Side-chain swaps in a minibinder against a response regulator receiver domain

An arginine stood at one end of the site, a long, positively charged side chain on a helix whose exposed face was otherwise rich in isoleucine and leucine. The target was a response regulator receiver domain-containing protein from Flavobacteriaceae, and the binder was a helical minibinder of 86 residues. Every structure and binding effect described here was computed, and none was measured.

Target sequence: MSKIEDYKGIDVLLIEDDPIANSLVTIALRQLGVIDVNAVENGLEALEFLDSNKPDLIFLDINMPEMNGFEFLSFIEENDFILESSIVMLTSSVLTRDRTKALGFSSVVDYIEKPMNRDRMESLLVKIMEKKESK

Starting binder sequence: PDLYEALVEIYKTGSSDDKAYKDFMLAAQDFFDFYVQNPGEEGKEERLKKLEKIEEAKDELIKQHPEFEENAEIVFENAKELFESN

Co-folded model of the target and the binder:
Amino acid sequence: MSKIEDYKGIDVLLIEDDPIANSLVTIALRQLGVIDVNAVENGLEALEFLDSNKPDLIFLDINMPEMNGFEFLSFIEENDFILESSIVMLTSSVLTRDRTKALGFSSVVDYIEKPMNRDRMESLLVKIMEKKESK
Amino acid sequence: PDLYEALVEIYKTGSSDDKAYKDFMLAAQDFFDFYVQNPGEEGKEERLKKLEKIEEAKDELIKQHPEFEENAEIVFENAKELFESN
């Protein structure tokens, strides 16, 4: 209760090529009071965004054109990006091998099958706020 | 019924190639995006305009896809309730 209402300071990036999937997540975030939500359509656009922006939380889909979610994660790791953002996979894949692979990346903190659950979203925001407060 | 659950149900069955479906989902997002950043008296006229866009998109979605009626009405009623509370 006490810290949940402070979500407005969380900066969120959506890396997802489906604008309707983005709408769904964005509306859920808005209902929780999050103001700063940006969306990009693939991993290349995400890298450009990250050059100038430091989101707290990234929702990353696996299946995207150009640079997919795993290609994005590999690029981040191979190029020693210093990324303070928490990455949550938000994807249609239910495959255990995809979950295991994604969670093997140090920046990935959770793996969620679409569509996002509101209670799950709020739980993530609480964890992000706790991380920000401990810095 | 919850706003987000209604949106999820529409999302599960909609198609990205369907204009009525896309118009409705994006009109809903546009209202909530504007509302969170513009909740005061100065934004009321534009909030009403965006609410009316949801209603128009809802009516077209239901016309083309009657199966969405219940959930689309829930989405619109939630937006309307929020507008009326401010």

Two binder helices lay against the target helix carrying I20, S23, L24, I27 and that arginine, R30. The first also reached the target loop around P115 and M116. In each round, a script made one or two swaps in the parent, meaning the best design so far.

Round 1 combined L7F and K12L in the binder's first helix. L7 had rested against target I27, while K12 only grazed target P115. Relative to the parent, the pair was predicted to make a far poorer binder. No reliable pose emerged, so there were no new contacts to inspect and no way to divide the blame. The parent was kept.

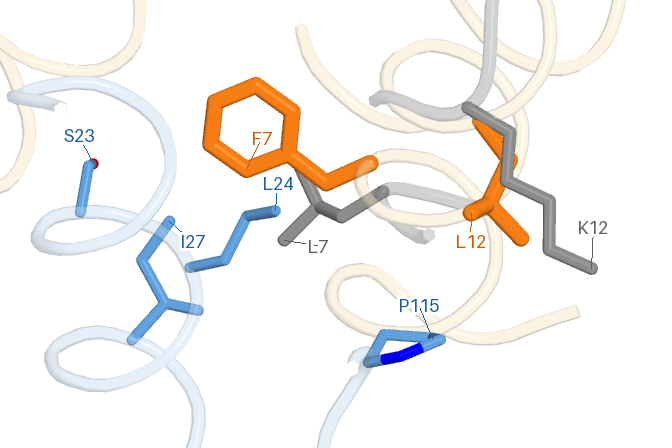
L7F and K12L near target S23, L24, I27 and P115, with old side chains in gray, new ones in orange and target residues in blue. Throughout, dashed lines are the polar contacts of just the one model drawn; the description keeps to bonds found in a majority of the models.

Round 2 made A28W in the binder's second helix, where the alanine had only brushed target I27. The predicted effect on binding was about neutral, and the swap was not kept. The tryptophan lay against I27 and hydrogen-bonded to target S23, and binder E5 gained a salt bridge to target R118. Binder L3 and Y4 lost some contacts, however, so gains and losses may have cancelled.

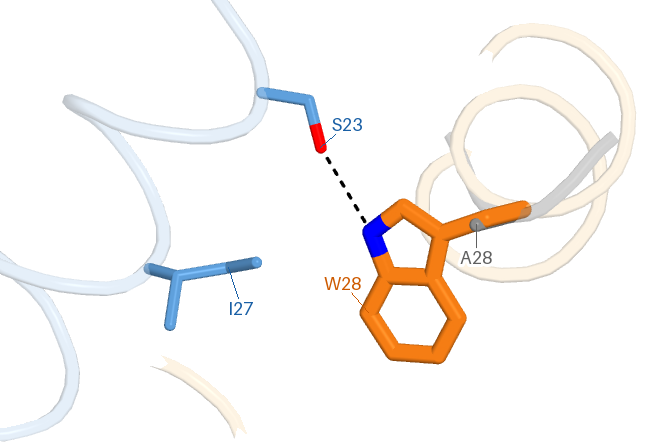
A28W with target S23 and I27.

Round 3 paired Y21F with V36D, at opposite ends of the second helix. Y21 had touched target I20, and V36 target R30. When both entered the parent, predicted binding declined, and they were dropped. F21 made no lasting contact, and binder K22 also left I20. D36 still touched R30 but formed no salt bridge. Weaker coverage of I20 was a possible cause, though neither swap was isolated.

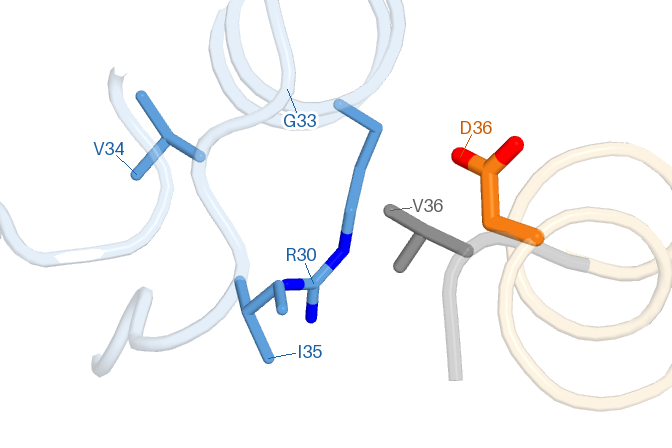
V36D with target R30, G33, V34 and I35.

Round 4 tried Y11V and D33E. Binder Y11 had covered target I20, A21 and L24, and D33 had formed a salt bridge with target R30. Against the parent, the variant lost heavily on predicted affinity and was discarded. It could not be placed with confidence. Since glutamate preserved the charge, losing the broad aromatic ring seemed the likelier cause, but the longer acid could also have contributed.

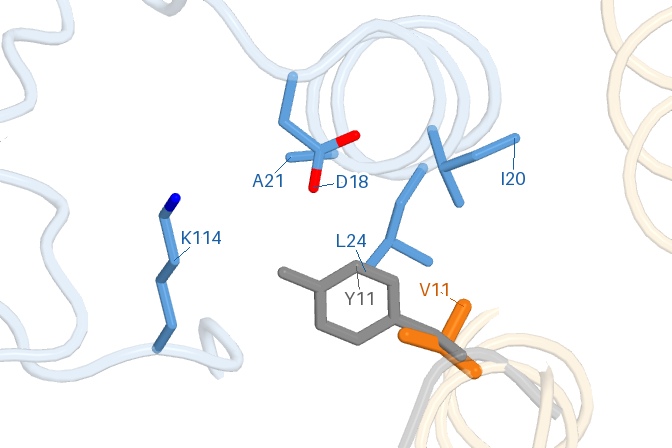
Y11V with target D18, I20, A21, L24 and K114.

Round 5 made L7F alone, replacing the leucine that sat against target I27. The swap made a poorer binder than the parent in the prediction and was not kept. The pose shifted, and F7 met target I20 and L24 instead of I27. Binder L3, Y4 and V8 each lost contact with part of the site. The ring was probably too bulky for the leucine's place. The drop was smaller than in round 1, suggesting that K12L had added to the damage there.

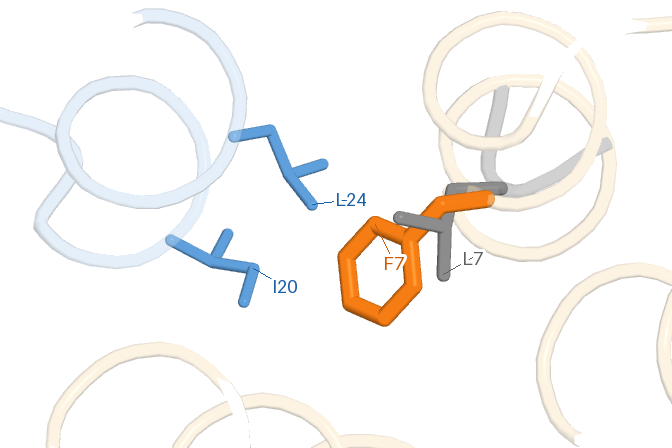
L7F with target I20 and L24.

Round 6 made Q29D in the middle of the second helix. The glutamine had hydrogen-bonded to target S23 and touched T26 and I27 as well. The computed effect on binding was roughly neutral, so the parent stayed. The shorter aspartate reached only S23 and made no hydrogen bond, which suggested that the original bond contributed little.

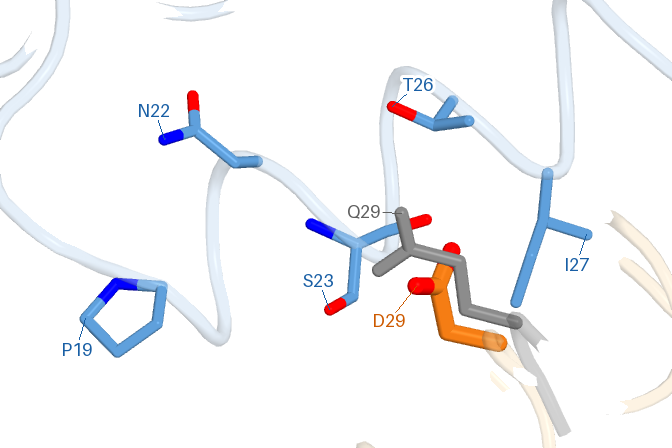
Q29D with target P19, N22, S23, T26 and I27.

Round 7 combined Y4W and K22M. Binder Y4 had lain among target L24, A28, M116, N117 and R118, hydrogen-bonding to the M116 backbone, and K22 had touched target I20. With both swaps introduced, predicted binding held about steady, and neither was carried forward. W4 retained the backbone bond and traded L24 for M121, while M22 touched P19 as well as I20. Position 4 apparently had room for another large aromatic able to donate a hydrogen bond.

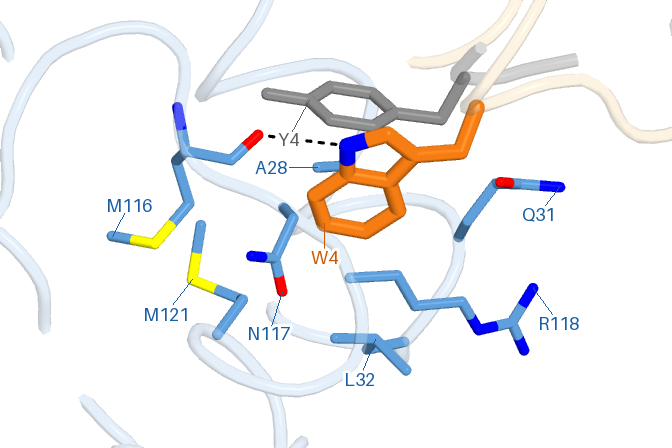
Y4W with target A28, Q31, L32, M116, N117, R118 and M121.

Round 8 made D33K, reversing the charge of the binder residue paired with target R30. The variant lost to the parent on predicted affinity and was set aside. K33 found no stable partner, and binder Y4 slipped from target M116 and N117. The simplest reading was that an attraction to the arginine had been replaced by repulsion.

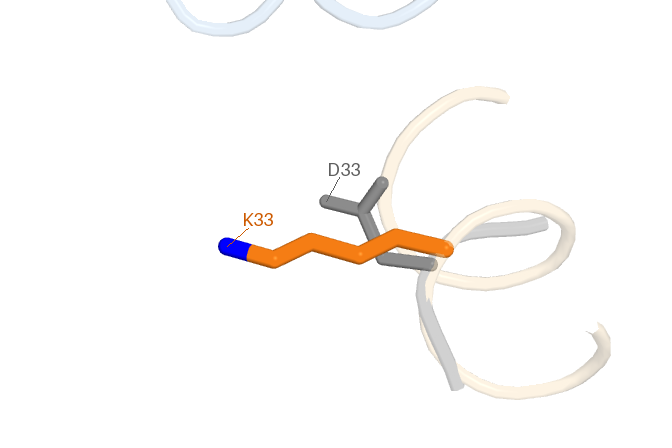
The D33K swap in the binder.

Round 9 paired Q29K with F32L. Q29 had spanned target S23, T26 and I27, with its hydrogen bond to S23, and F32 had lain against target I27 and R30. The pair was predicted to make a binder about equivalent to the parent, which was retained. Both new side chains kept the same neighbours, although the hydrogen bond went and a few contacts changed elsewhere. Leucine seemed an adequate nonpolar substitute, and the carbon chain of lysine could cover the same strip as glutamine.

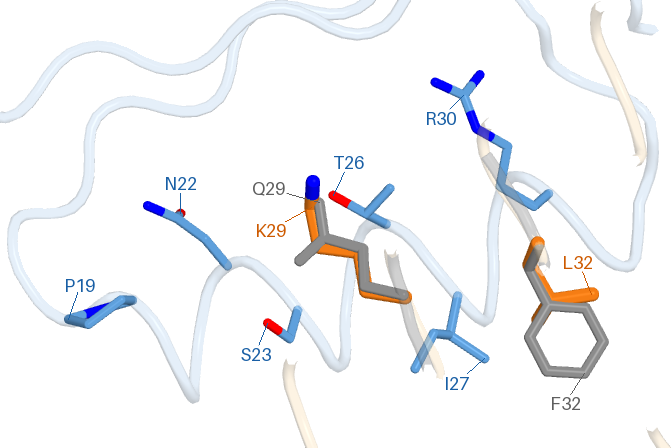
Q29K and F32L with target P19, N22, S23, T26, I27 and R30.

Round 10 made L3N in the loop before the binder's first helix, where the leucine had leaned on target Q31. The predicted effect on binding was detrimental, and the swap was dropped. The asparagine held no consistent contact. Although Q31 has a polar tip, this spot next to target I27 appeared to prefer a nonpolar partner.

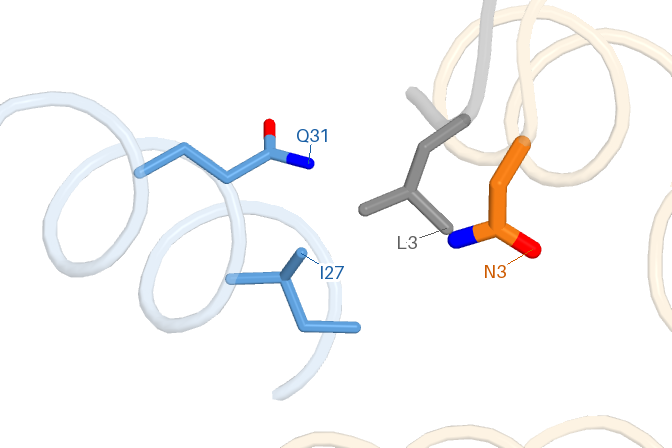
L3N with target I27 and Q31.

Round 11 made F32K, replacing the binder ring that lay against target I27 and R30. Once it was introduced, predicted binding fell steeply, and the parent stood. The model gave no dependable pose. Lysine would have put a positive charge beside both a hydrophobic side chain and an arginine. Together with the leucine tolerated in round 9, this suggested that nonpolar character mattered more here than the ring itself.

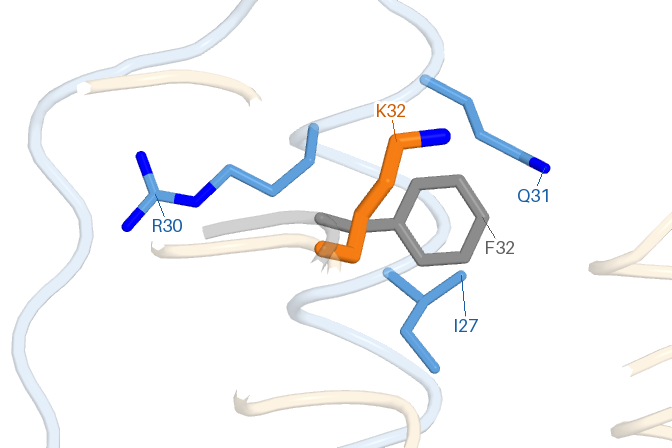
F32K with target I27, R30 and Q31.

Round 12 combined L7S and Y11A, a turn apart on the first helix. L7 had contacted target I27, and Y11 target I20, A21 and L24. Against the parent, the variant lost by a wide margin on predicted affinity and was discarded. Its position on the target was unresolved. Shrinking both residues probably removed much of the surface that buried the target's hydrophobic face, though their separate shares were unknown.

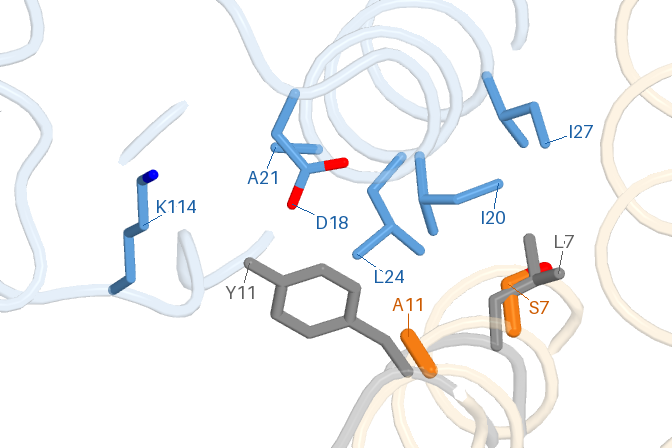
L7S and Y11A with target D18, I20, A21, L24, I27 and K114.

Round 13 made V36E, where the binder's valine had touched target R30. The modelled variant was about as good a binder as the parent and did not replace it. E36 kept the contact and added a salt bridge to R30, while binder L3, Y4 and V8 lost contacts elsewhere. Those losses may have offset the bridge, or a further acid may have offered little to an arginine already paired with binder D33.

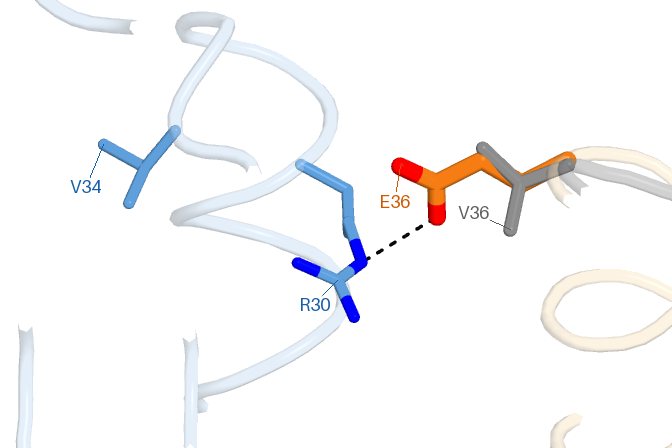
V36E with target R30 and V34.

Round 14 paired Y11V with Q29L. Y11 had covered target I20, A21 and L24, and Q29 had hydrogen-bonded to target S23 while touching T26 and I27. The computed effect on binding was unfavorable, and the parent was kept. V11 only skimmed L24, and L29 touched I20, S23 and I27. Valine seemed too short to do the tyrosine's job, in line with round 4, although the leucine's part could not be separated.

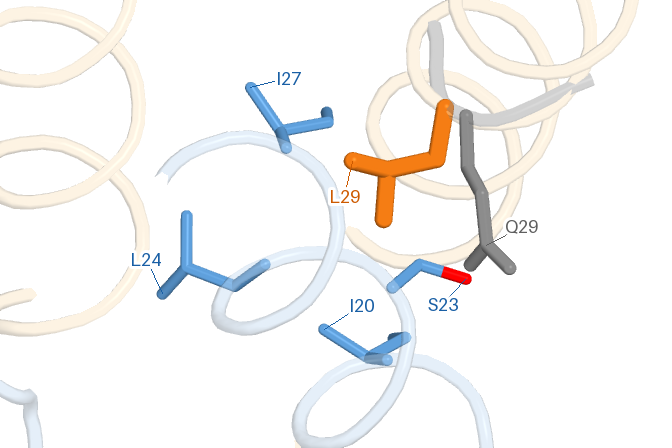
Q29L with target I20, S23, L24 and I27.

Round 15 combined V8E with Q29L. Binder V8 had sat against target L24 and P115, and Q29 along target S23, T26 and I27. When the pair went into the parent, predicted binding weakened, and it was dropped. E8 retained only P115, while L29 met I20, S23, L24 and I27. Binder L3 left Q31, L7 left I27, and the D33 bridge to R30 broke. A charge beside the hydrophobic patch may have been costly, or the leucine may have drawn the helix out of place.

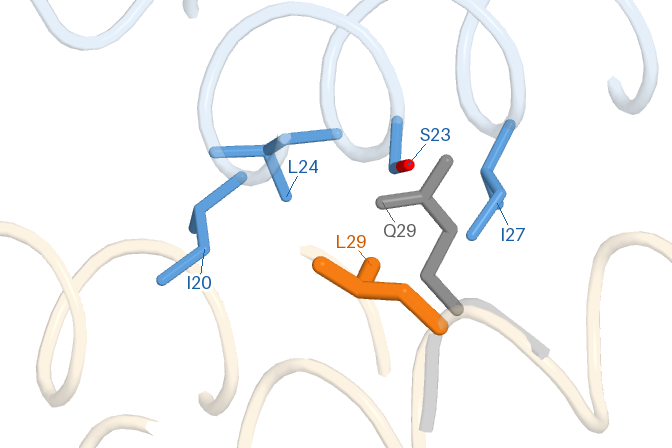
Q29L with target I20, S23, L24 and I27.

Round 16 tried A28K and V36M on the second helix. Binder A28 had made slight contact with target I27, and V36 had touched target R30. The variant lost badly to the parent on predicted affinity and was not kept. No trustworthy pose was found. Since tryptophan had fitted at position 28, a charge near I27 was a more plausible problem than size, but the methionine was never tested alone.

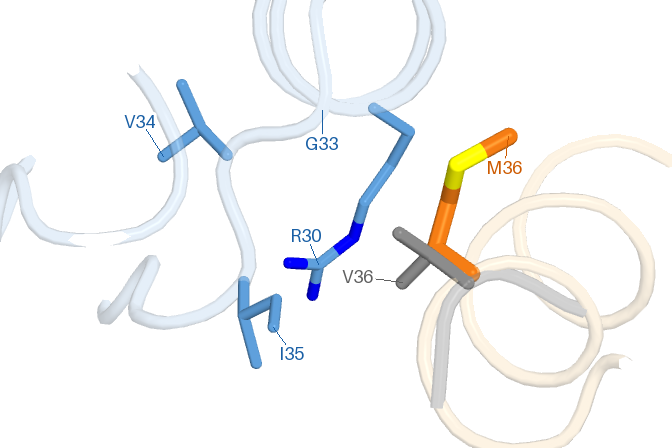
V36M with target R30, G33, V34 and I35.

Round 17 combined Y4I and L7R. Y4 had linked target L24 and A28 to the M116 to R118 stretch, with its backbone hydrogen bond, and L7 had touched target I27. Relative to the parent, the pair was predicted to make a much poorer binder, and it was discarded. The binding mode was uncertain. Losing the large ring or forcing a charge against the hydrophobic face could each have been responsible.

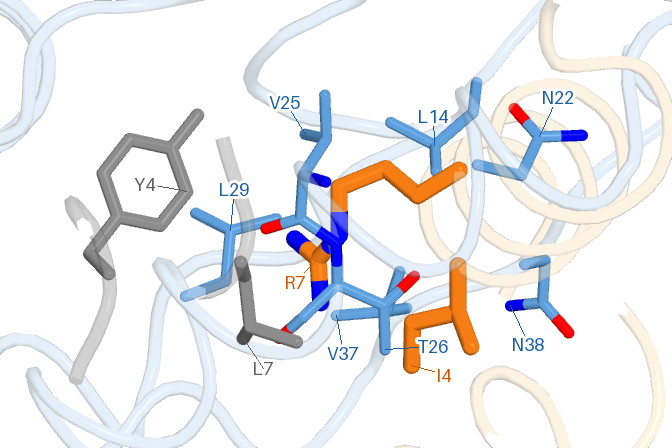
Y4I and L7R with target L14, N22, V25, T26, L29, V37 and N38.

Round 18 made M25I in the second helix, where the methionine had touched target I20. The predicted effect on binding was strongly favorable, and the variant became the parent. I25 sat against target L24 instead. Binder D2 gained a hydrogen bond to the target R118 backbone, L3 reached I27 and Y4 reached target V25. Meanwhile Y4 lost its bond to M116, V8 left L24 and K22 left I20. The stiffer, branched side chain may have seated the binder more snugly, though the contacts did not fully explain so large a gain.

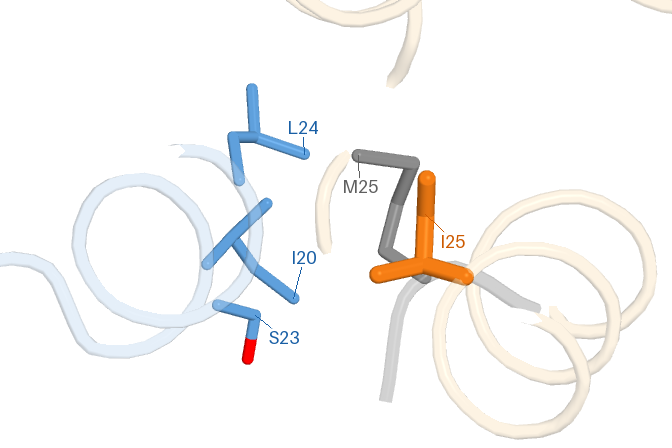
M25I with target I20, S23 and L24.

Round 19 added D2S and Q29K to the new parent. Binder D2 had touched target N117 and R118, bonding to the R118 backbone, and Q29 had touched target S23 and I27, bonding to S23. With the pair introduced, predicted binding improved, and both swaps were kept. S2 retained its neighbours, K29 extended to target T26, and binder E5 gained contact with target M116. Both hydrogen bonds disappeared, so closer packing or the less negative charge may have helped. Neither swap could take the credit alone, and Q29K had been part of a tie in round 9.

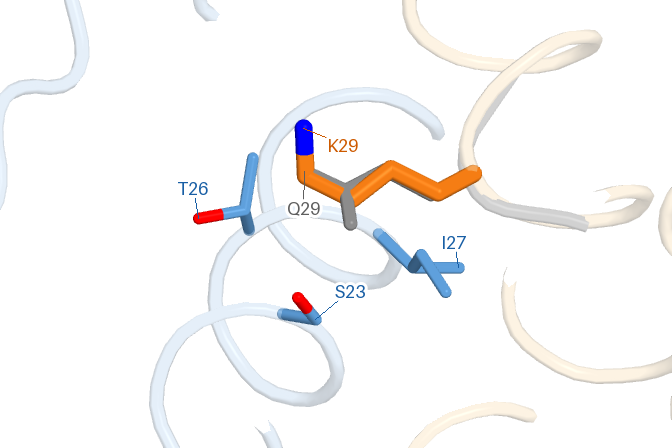
Q29K with target S23, T26 and I27.

The best design overall carried D2S, M25I and Q29K. It was predicted to bind far better than the start, with a confidently modelled interface that included hydrogen bonds from binder Y11 to target D18 and from binder N78 to target Q31.

Final binder sequence: PSLYEALVEIYKTGSSDDKAYKDFILAAKDFFDFYVQNPGEEGKEERLKKLEKIEEAKDELIKQHPEFEENAEIVFENAKELFESN

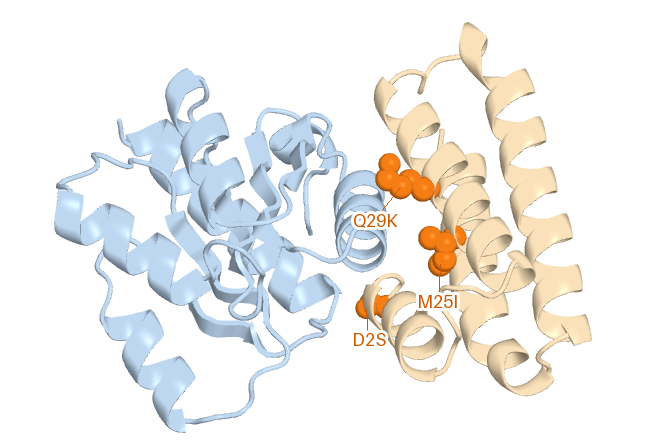
The final complex, with the target in pale blue, the binder in pale orange and the side chains that differ from the start as orange spheres.

Taken together, the predictions favored a well-fitted nonpolar cover over target I20, L24 and I27. On the binder, that meant leucine at 3 and 7, isoleucine at 25, and phenylalanine or perhaps leucine at 32. Large aromatics at 4 and 11 and valine at 8 also appeared to suit the site, although that evidence came from paired swaps. Target R30 favored an acid at binder position 33, while another at 36 brought no gain. Position 29 tolerated several polar side chains, and its lysine did best alongside S2 and I25.

The predictions argued against a positive charge at binder position 32 or 33, asparagine at 3 and a bulky ring at 7. Less directly, they discouraged shrinking Y11 or placing charges at 7, 8 or 28. Added hydrogen bonds and salt bridges did not by themselves ensure better predicted binding, and the largest gain came from reshaping one hydrophobic side chain so that it met target L24.